The target was small ribosomal subunit protein bS16 from Bdellovibrionales.

Target sequence: MVVIRLARVGKKHDPKYRITVADSRKYVTGKFIEVLGTYIPTPMGKEQKVTVNAEKAKAWLTKGAQPSDTVRHVLKLAGIEVKPSLRQLRGPKKKPKHVHVPVAPKA

Starting minibinder sequence: SRAYRRLLRLRGRAMMYHNAVYREFMRIQRSPEGHTPRGPRRQQRLVEVMIKLLALILEMTRLLNAPEPVRMRQVDAFQREFDKLKRYAQ

Backbone model:
């Protein structure tokens, strides 16, 4: 089964996560088919917290790739609408944006 | 409205909790625990929580800015999701 999942990468002091298309039977950190984007929990400088290639993501979703629950949320943060049905994309264009989500303001 | 005020407070608590989860993620990153299998597994769970919290905060923010009145049933649903995420993070 082809899935879209979050895989840990990056160096010890610079943790990053890739949004990967892979066979569900492979280790999460093992071989993968394609990278759709990144999630950086600790962005530095001009790094973006979430990046997603919307066109590639749509193509894999249309082919029946199954996003993990977490990846569904990452796509939402990136402005890409994802529903349980792969036929939910109705607009002429996806919202292929890198998203800066506010880190919680002071209470 | 009472529902509006509840939602505003809930979003504030979700934002504060996100920061707490982020701090725990960074603690593991900087500690020897990050060199054991349990460290990266814990961090993966915390990343999932942070992502889901940001999505929840985004939805609450959209509701707070919408012209329609906030309904108490909506706030109750957000509260339940927030509580689920806190349990999952532990």
């Amino acid at each position: 089964m082809v899935v879209i999942r979050l895989a840990r990468v990056g160096k010890k002091h610079d943790p990053k996560y890739r949004i990967t298309v892979a066979d569900s039977r492979k280790y999460v950190t093992g071989k993968f088919i394609e990278v759709l984007g990144t999630y950086i929990p600790t962005p530095m400088g001009k790094e973006q917290k979430v990046t997603v290639n919307a066109e590639k993501a749509k193509a894999w979703l249309t082919k029946g790739a199954q996003p993990s629950d977490t990846v569904r949320h990452v796509l939402k943060l990136a402005g890409i609408e994802v529903k349980p049905s792969l036929r939910q994309l109705r607009g002429p264009k996806k919202k292929p944006k890198h998203v800066h989500v506010p880190v919680a303001p002071k209470a | 409205s009472r529902a509006y005020r509840r939602l505003l407070r809930l979003r504030g608590r979700a934002m504060m909790y996100h920061n707490a989860v982020y701090r725990e993620f960074m603690r593991i990153q900087r500690s020897p625990e990050g060199h054991t299998p349990r460290g990266p597994r814990r961090q993966q769970r915390l990343v999932e929580v942070m992502i889901k919290l940001l999505a929840l905060i985004l939805e609450m923010t959209r509701l707070l800015n919408a012209p329609e009145p906030v309904r108490m049933r909506q706030v109750d649903a957000f509260q339940r999701e927030f509580d689920k995420l806190k349990r999952y993070a532990q």

All structures and changes in binding described here were computed by a model, not measured.

The first step, Glu59→Arg in the binder's second helix, was predicted to be severely damaging. Glu59 had formed a salt bridge with target Lys76, and the variant could not be placed reliably on the target. Facing a lysine with another positive charge probably turned attraction into repulsion, and the starting design remained the parent sequence.

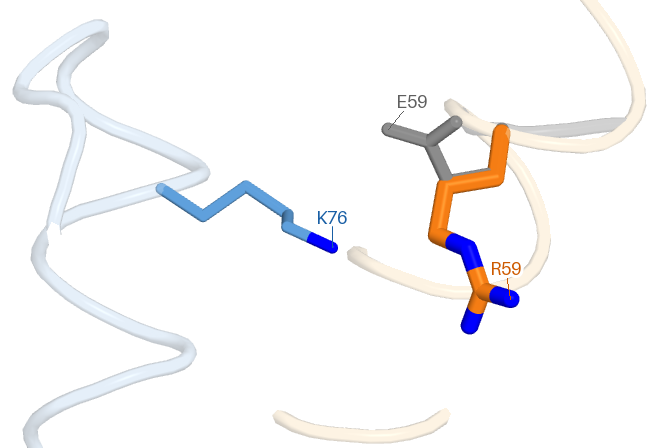
Glu59→Arg beside target Lys76, overlaid on the parent pose, with the old side chain gray, the new one orange and target residues blue. Each close-up shows one of several predicted models, with close polar atoms joined by dashes; the text counts only contacts that most of the models share.

His35→Asp + Lys52→Thr was predicted to bind more tightly and became the parent sequence. In a binder loop, His35 had rested against target Lys12, which Asp35 only grazed. On helix 2, Thr52 kept the lysine's contact with target His73 but gave up its salt bridge to Asp69. The binder also shifted, bringing its Val47 against target Pro41. Neither mutation was tested alone, so the gain could not be assigned to either.

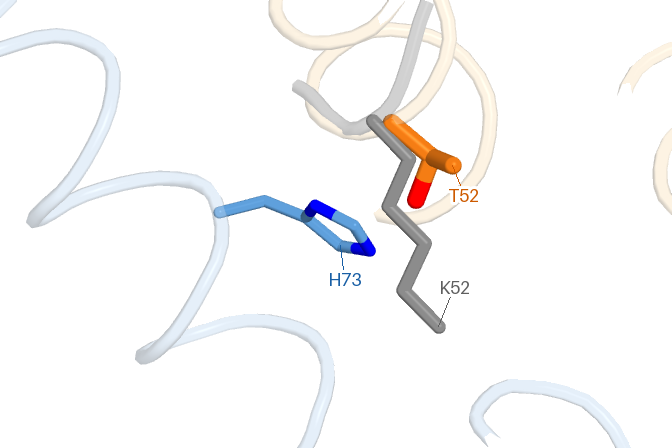
Lys52→Thr beside target His73, with the old binder overlaid on the new pose.

Leu58→Asp + Gln90→Trp was predicted to bind far more weakly, and no dependable complex emerged. Leu58 on helix 2 had lightly brushed target Lys76 and Leu77, while the binder's terminal Gln90 had no lasting contact. A carboxylate beside the target's leucine may have been costly, although the tryptophan could also have contributed.

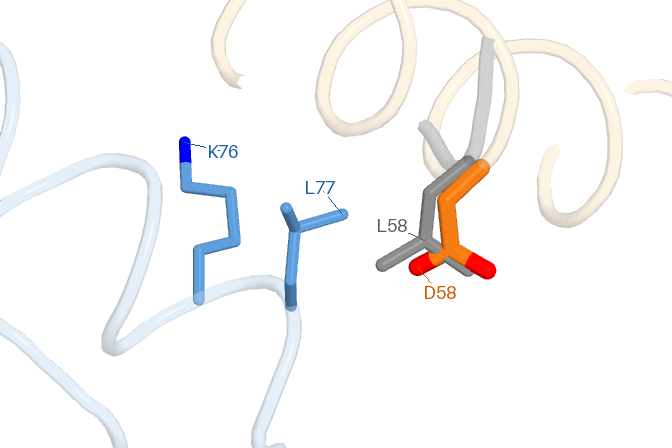
Leu58→Asp near target Lys76 and Leu77, overlaid on the parent pose.

The next pair, Gln29→Leu + Gln43→Val, was predicted to be highly damaging. Gln29 on helix 1 had hydrogen-bonded to the target backbone at Lys12 and His13 and lain against His13 and Pro15, while Gln43 on helix 2 had hydrogen-bonded to target Arg8. Aliphatic side chains cannot make those bonds, which may explain why the variant found no convincing binding mode.

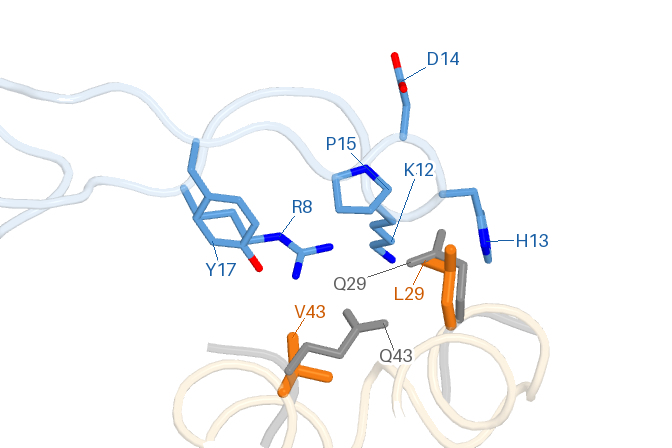
Gln29→Leu + Gln43→Val on the parent pose, with target residues including Arg8, Lys12, His13 and Pro15.

With Glu24→Asp + Ala55→Arg, the design was predicted to bind much more weakly, and its placement became uncertain. Glu24 on helix 1 had no consistent partner, whereas Ala55 on helix 2 had sat against target His73. A long, charged arginine in the space of a methyl group seemed the likelier culprit, though this step did not isolate it.

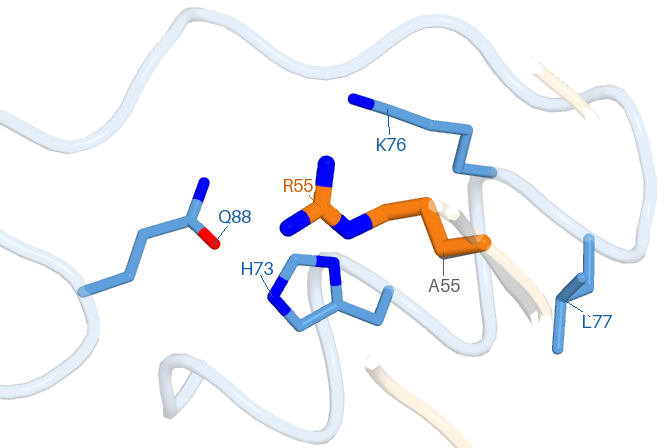
Ala55→Arg on the parent pose, with target His73, Lys76, Leu77 and Gln88.

Glu59→Asp was predicted to be advantageous and was carried forward. In the current parent sequence, Glu59 touched target Lys76 without the salt bridge seen at the start, and the aspartate formed that bridge again. Together with the arginine result, this suggested a preference for negative charge here, with the shorter acid better suited to this pose.

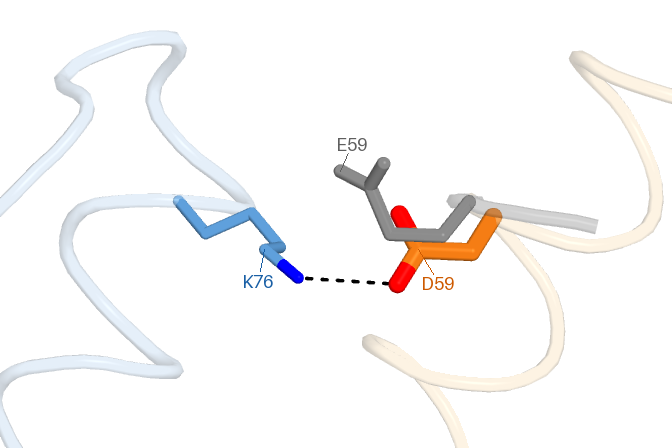
Glu59→Asp beside target Lys76.

Gln44→Asp, on helix 2, was predicted to tighten binding and joined the parent sequence. The glutamine had simply leaned on target Tyr17. The aspartate kept that contact, hydrogen-bonded to the tyrosine and formed a salt bridge with target Arg8, so a carboxylate appeared to suit both neighbours. As the pose adjusted, the backbone of binder Gln29 also gained a hydrogen bond to target His13.

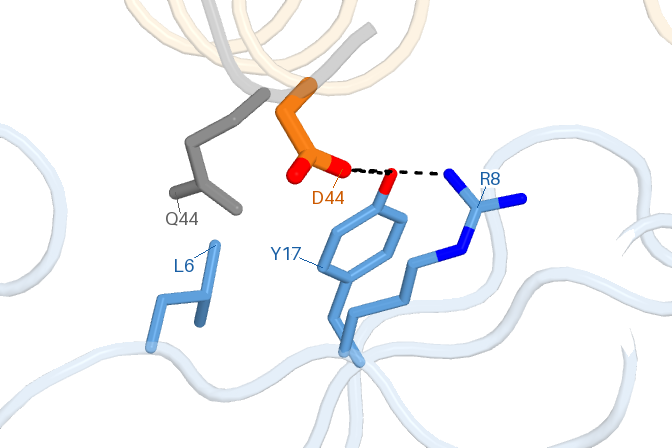
Gln44→Asp with target Leu6, Arg8 and Tyr17.

For Asp35→Trp + Ile51→Leu, the prediction was much weaker binding. Asp35 had by now acquired a hydrogen bond to target His13; the tryptophan instead lay against that histidine and bonded through its own backbone to target Lys12. On helix 2, Ile51 had nestled among target Tyr39, Thr70, His73 and Val74, but leucine reached only Tyr39 and Val74. The binder moved, and its Thr52 also lost His73. Poorer packing against the target helix plausibly explained part of the loss.

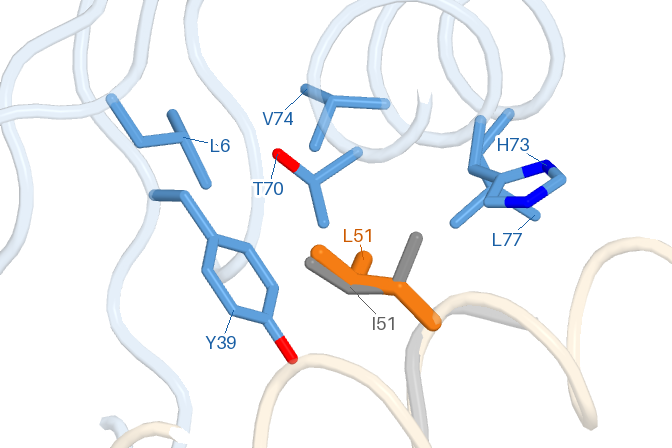
Ile51→Leu with target residues including Tyr39, Thr70, His73 and Val74, the old binder overlaid on the new pose.

Pro40→Arg was predicted to be advantageous, so the parent sequence took it up. The proline's backbone had hydrogen-bonded to target Arg8, whereas in the shifted complex the new arginine lay against Arg8, placing like charges close together. Those contacts did not explain the gain. Removing a proline may have let this end of helix 2 settle differently.

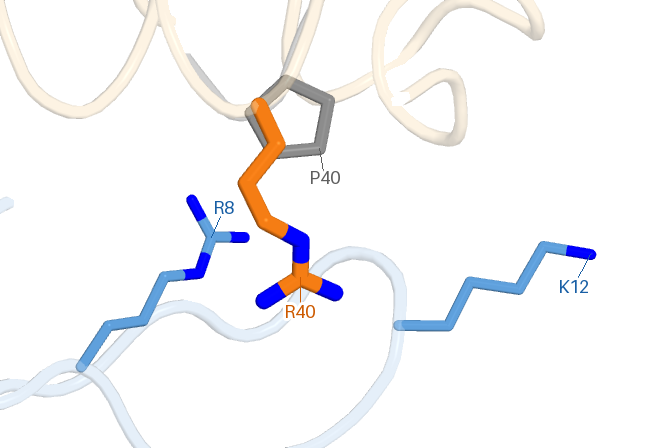
Pro40→Arg near target Arg8 and Lys12.

Arg30→Tyr + Leu54→Phe was predicted to be strongly damaging. On helix 1, Arg30 had only skimmed target His13, and the tyrosine found no stable partner. On helix 2, Phe54 kept the leucine's contact with target Leu77 and added Lys49 and Pro105 as the pose changed. The larger ring may have pushed the binder out of a better fit, but its effect was not separated from the tyrosine's.

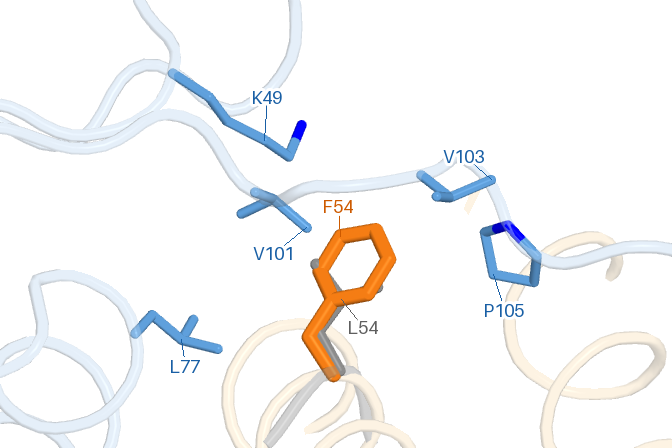
Leu54→Phe with target residues including Lys49, Leu77 and Pro105, the old binder overlaid on the new pose.

The charge reversal Arg40→Asp was predicted to bind more weakly. Aspartate replaced the close approach of like charges with salt bridges to target Arg8 and Lys12, which would ordinarily look favorable. However, the binder shifted and its Asp44 stopped packing against target Tyr17. That rearrangement may have outweighed the new bridges; charge pairing alone did not account for the preferences at position 40.

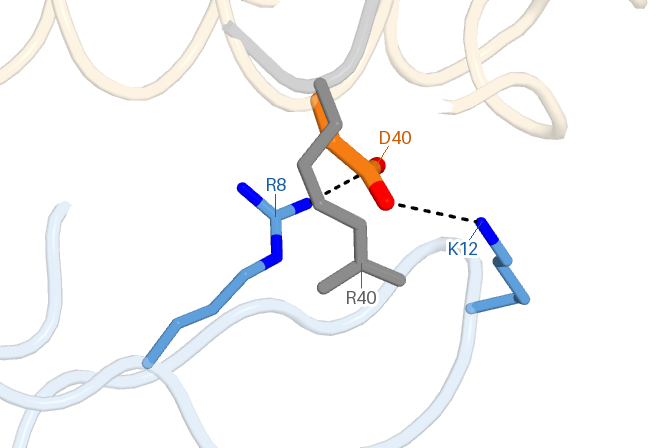
Arg40→Asp with target Arg8 and Lys12, the old binder overlaid on the new pose.

Asp44→Trp + Thr52→Asn was predicted to weaken binding greatly. Tryptophan lay against target Leu6 and Tyr17 but forfeited the salt bridge to Arg8 and the hydrogen bond to Tyr17, while Asn52 exchanged packing against target His73 for a hydrogen bond. In the altered pose, binder Gln29 lost its bond to the target's His13 backbone, and binder Asp59 its packing against target Lys76. Losing the polar network at position 44 was a likely contributor, though not an isolated one.

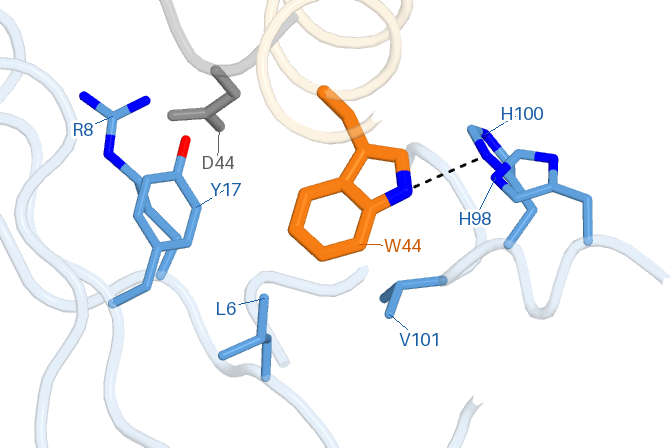
Asp44→Trp with target residues including Leu6, Arg8 and Tyr17.

Val47→Glu + Arg62→Lys, both on helix 2, was predicted to be very damaging and yielded no trustworthy pose. Val47 had fitted against target Tyr17, Tyr39 and Pro41, and binder Arg62 had formed a salt bridge with target Glu81. Burying an acid among those rings seemed more disruptive than exchanging one basic residue for another, although either could have mattered.

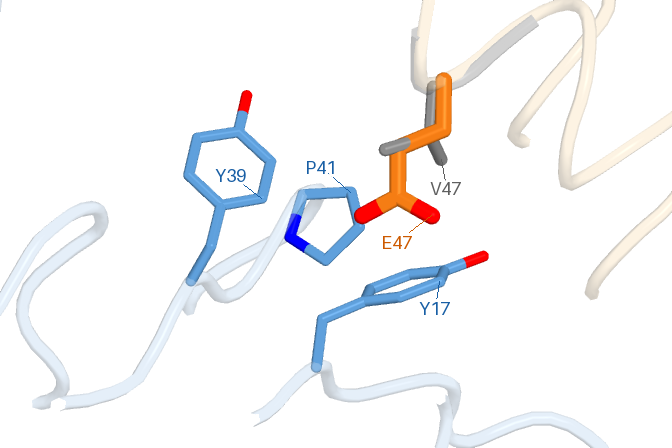
Val47→Glu on the parent pose, with target Tyr17, Tyr39 and Pro41.

Met26→His on helix 1 was predicted to be tolerated, with binding about unchanged, and was not retained. The methionine had touched target Thr42, while histidine made no persistent contact. The accompanying shift cost binder Gln29 a hydrogen bond to target His13 and binder Asp44 its packing against target Tyr17, but brought binder Leu58 onto target Leu77, perhaps in compensation.

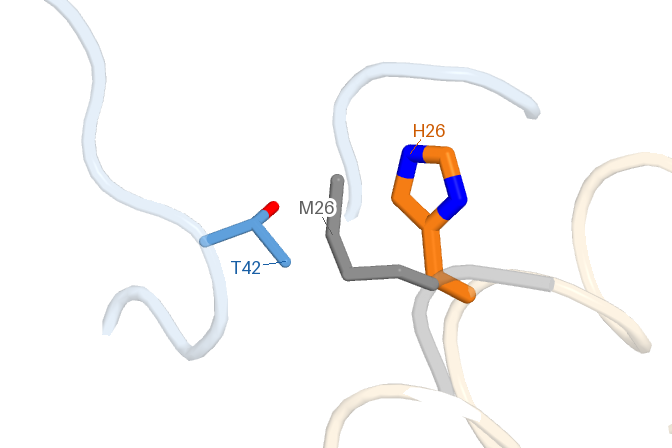
Met26→His beside target Thr42.

The loop mutation Ser31→Thr was predicted to be neutral, leaving the parent sequence as it was. Serine had made glancing contact with target His13, and threonine made none that lasted. The pose moved and binder Gln29 lost its bond to the backbone of that histidine, apparently at little cost.

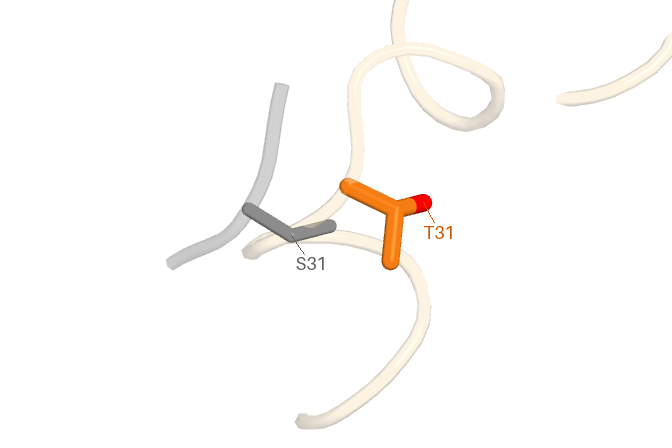
Ser31→Thr, with no target residue near enough to draw.

On its own, Ile51→Leu was predicted to be damaging. Leucine again kept target Tyr39 and Val74 but lost Thr70 and His73, and the shifted binder's Asp44 and Asp59 lost their packing against target Tyr17 and Lys76, respectively. Since the two side chains are isomers, the site appeared to favor isoleucine's branching near the backbone. The larger loss alongside Asp35→Trp hinted that the tryptophan had also hurt, though the parent sequences differed.

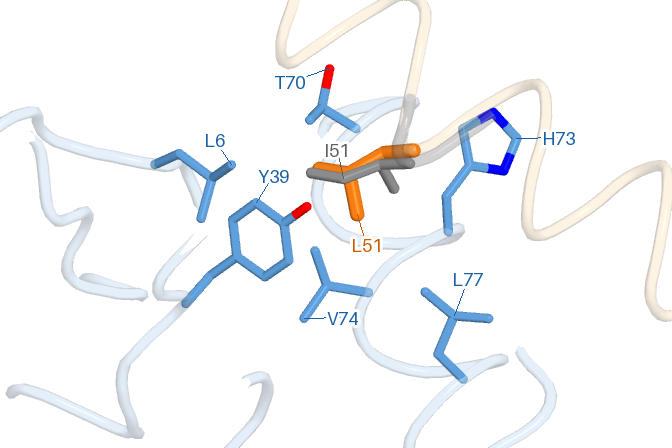
Ile51→Leu alone, with target residues including Tyr39, Thr70, His73 and Val74, the old binder overlaid on the new pose.

The Phe25→Met variant was predicted to bind more weakly. From helix 1, the phenylalanine had covered target Pro15, Pro41 and Thr42, whereas methionine reached only the prolines. The new pose added hydrogen bonds from binder Gln29 to target Thr42 and from the backbone of binder Arg40 to target Arg8. These apparently could not replace a broad, rigid ring, a natural partner for prolines.

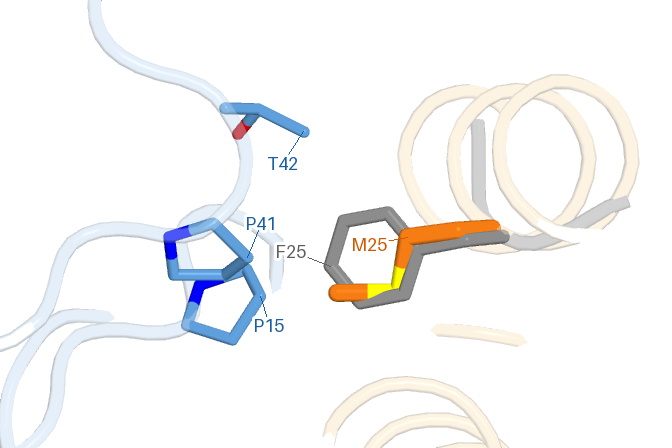
Phe25→Met with target Pro15, Pro41 and Thr42, the old binder overlaid on the new pose.

Leu54→Ala was predicted to be tolerated but brought no gain and was not kept. After a shift in pose, alanine still touched target Leu77 as leucine had, suggesting that this position needed little bulk.

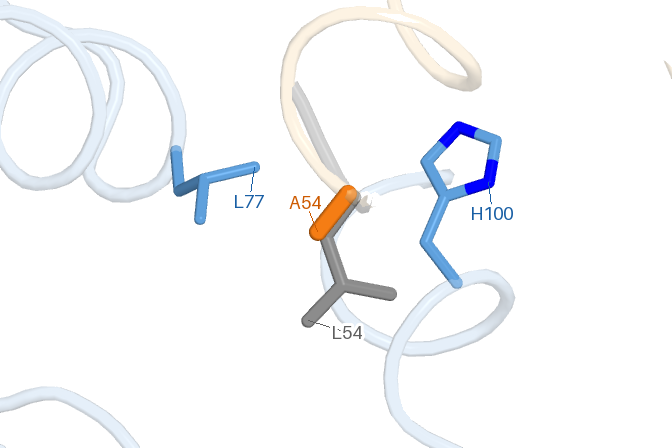
Leu54→Ala with target Leu77 and His100, the old binder overlaid on the new pose.

Arg30→Ala left predicted binding essentially unchanged, and the parent sequence stood. Both side chains only brushed target His13, consistent with a peripheral position, although the pose moved and binder Asp44 lost its packing against target Tyr17.

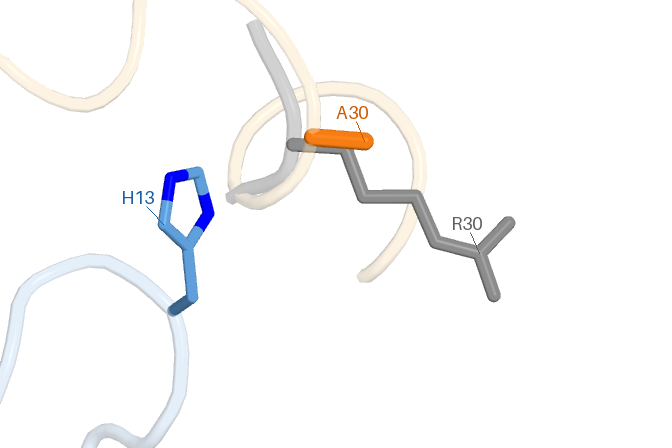
Arg30→Ala near target His13, the old binder overlaid on the new pose.

The best design of the series carried His35→Asp + Pro40→Arg + Gln44→Asp + Lys52→Thr + Glu59→Asp. It was predicted to bind far more tightly than the start, with a confidently modelled interface.

Final sequence: SRAYRRLLRLRGRAMMYHNAVYREFMRIQRSPEGDTPRGRRRQDRLVEVMITLLALILDMTRLLNAPEPVRMRQVDAFQREFDKLKRYAQ

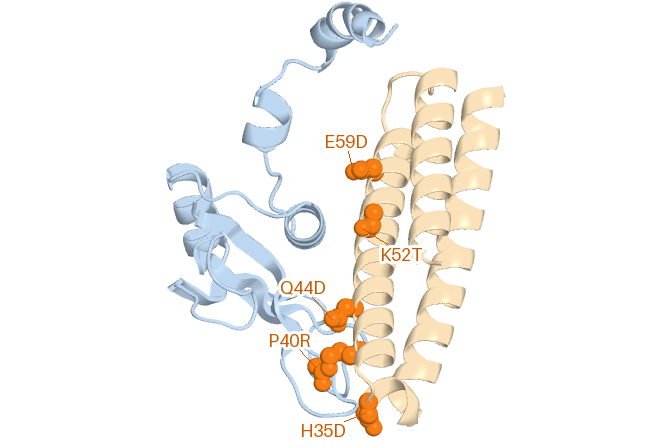
The whole final complex, with the target pale blue, the binder pale orange and side chains that differ from the start as orange spheres.

For this target, the predictions favored a closely fitted hydrophobic centre: an aromatic ring at binder position 25 over target Pro15, Pro41 and Thr42, valine at 47 against target Tyr17, Tyr39 and Pro41, and isoleucine at 51 between target Tyr39 and the helix bearing Thr70, His73 and Val74. Around it they favored short acids, at 44 for target Arg8 and Tyr17 and at 59 for target Lys76. Position 40 was the exception to charge matching, with arginine preferred over both proline and aspartate. Paired mutations gave less certain support to the binder's hydrogen-bonding Gln29, to Asp35 and Thr52, and to a small residue at 55. Binder positions 26, 30, 31 and 54 each accepted a substitution.

The predictions argued against arginine at 59, leucine at 51 and methionine at 25. More tentatively, they disfavored acids at 47 or 58, bulky residues at 35, 44, 54 or 55, and aliphatic replacements for the binder's Gln29 and Gln43.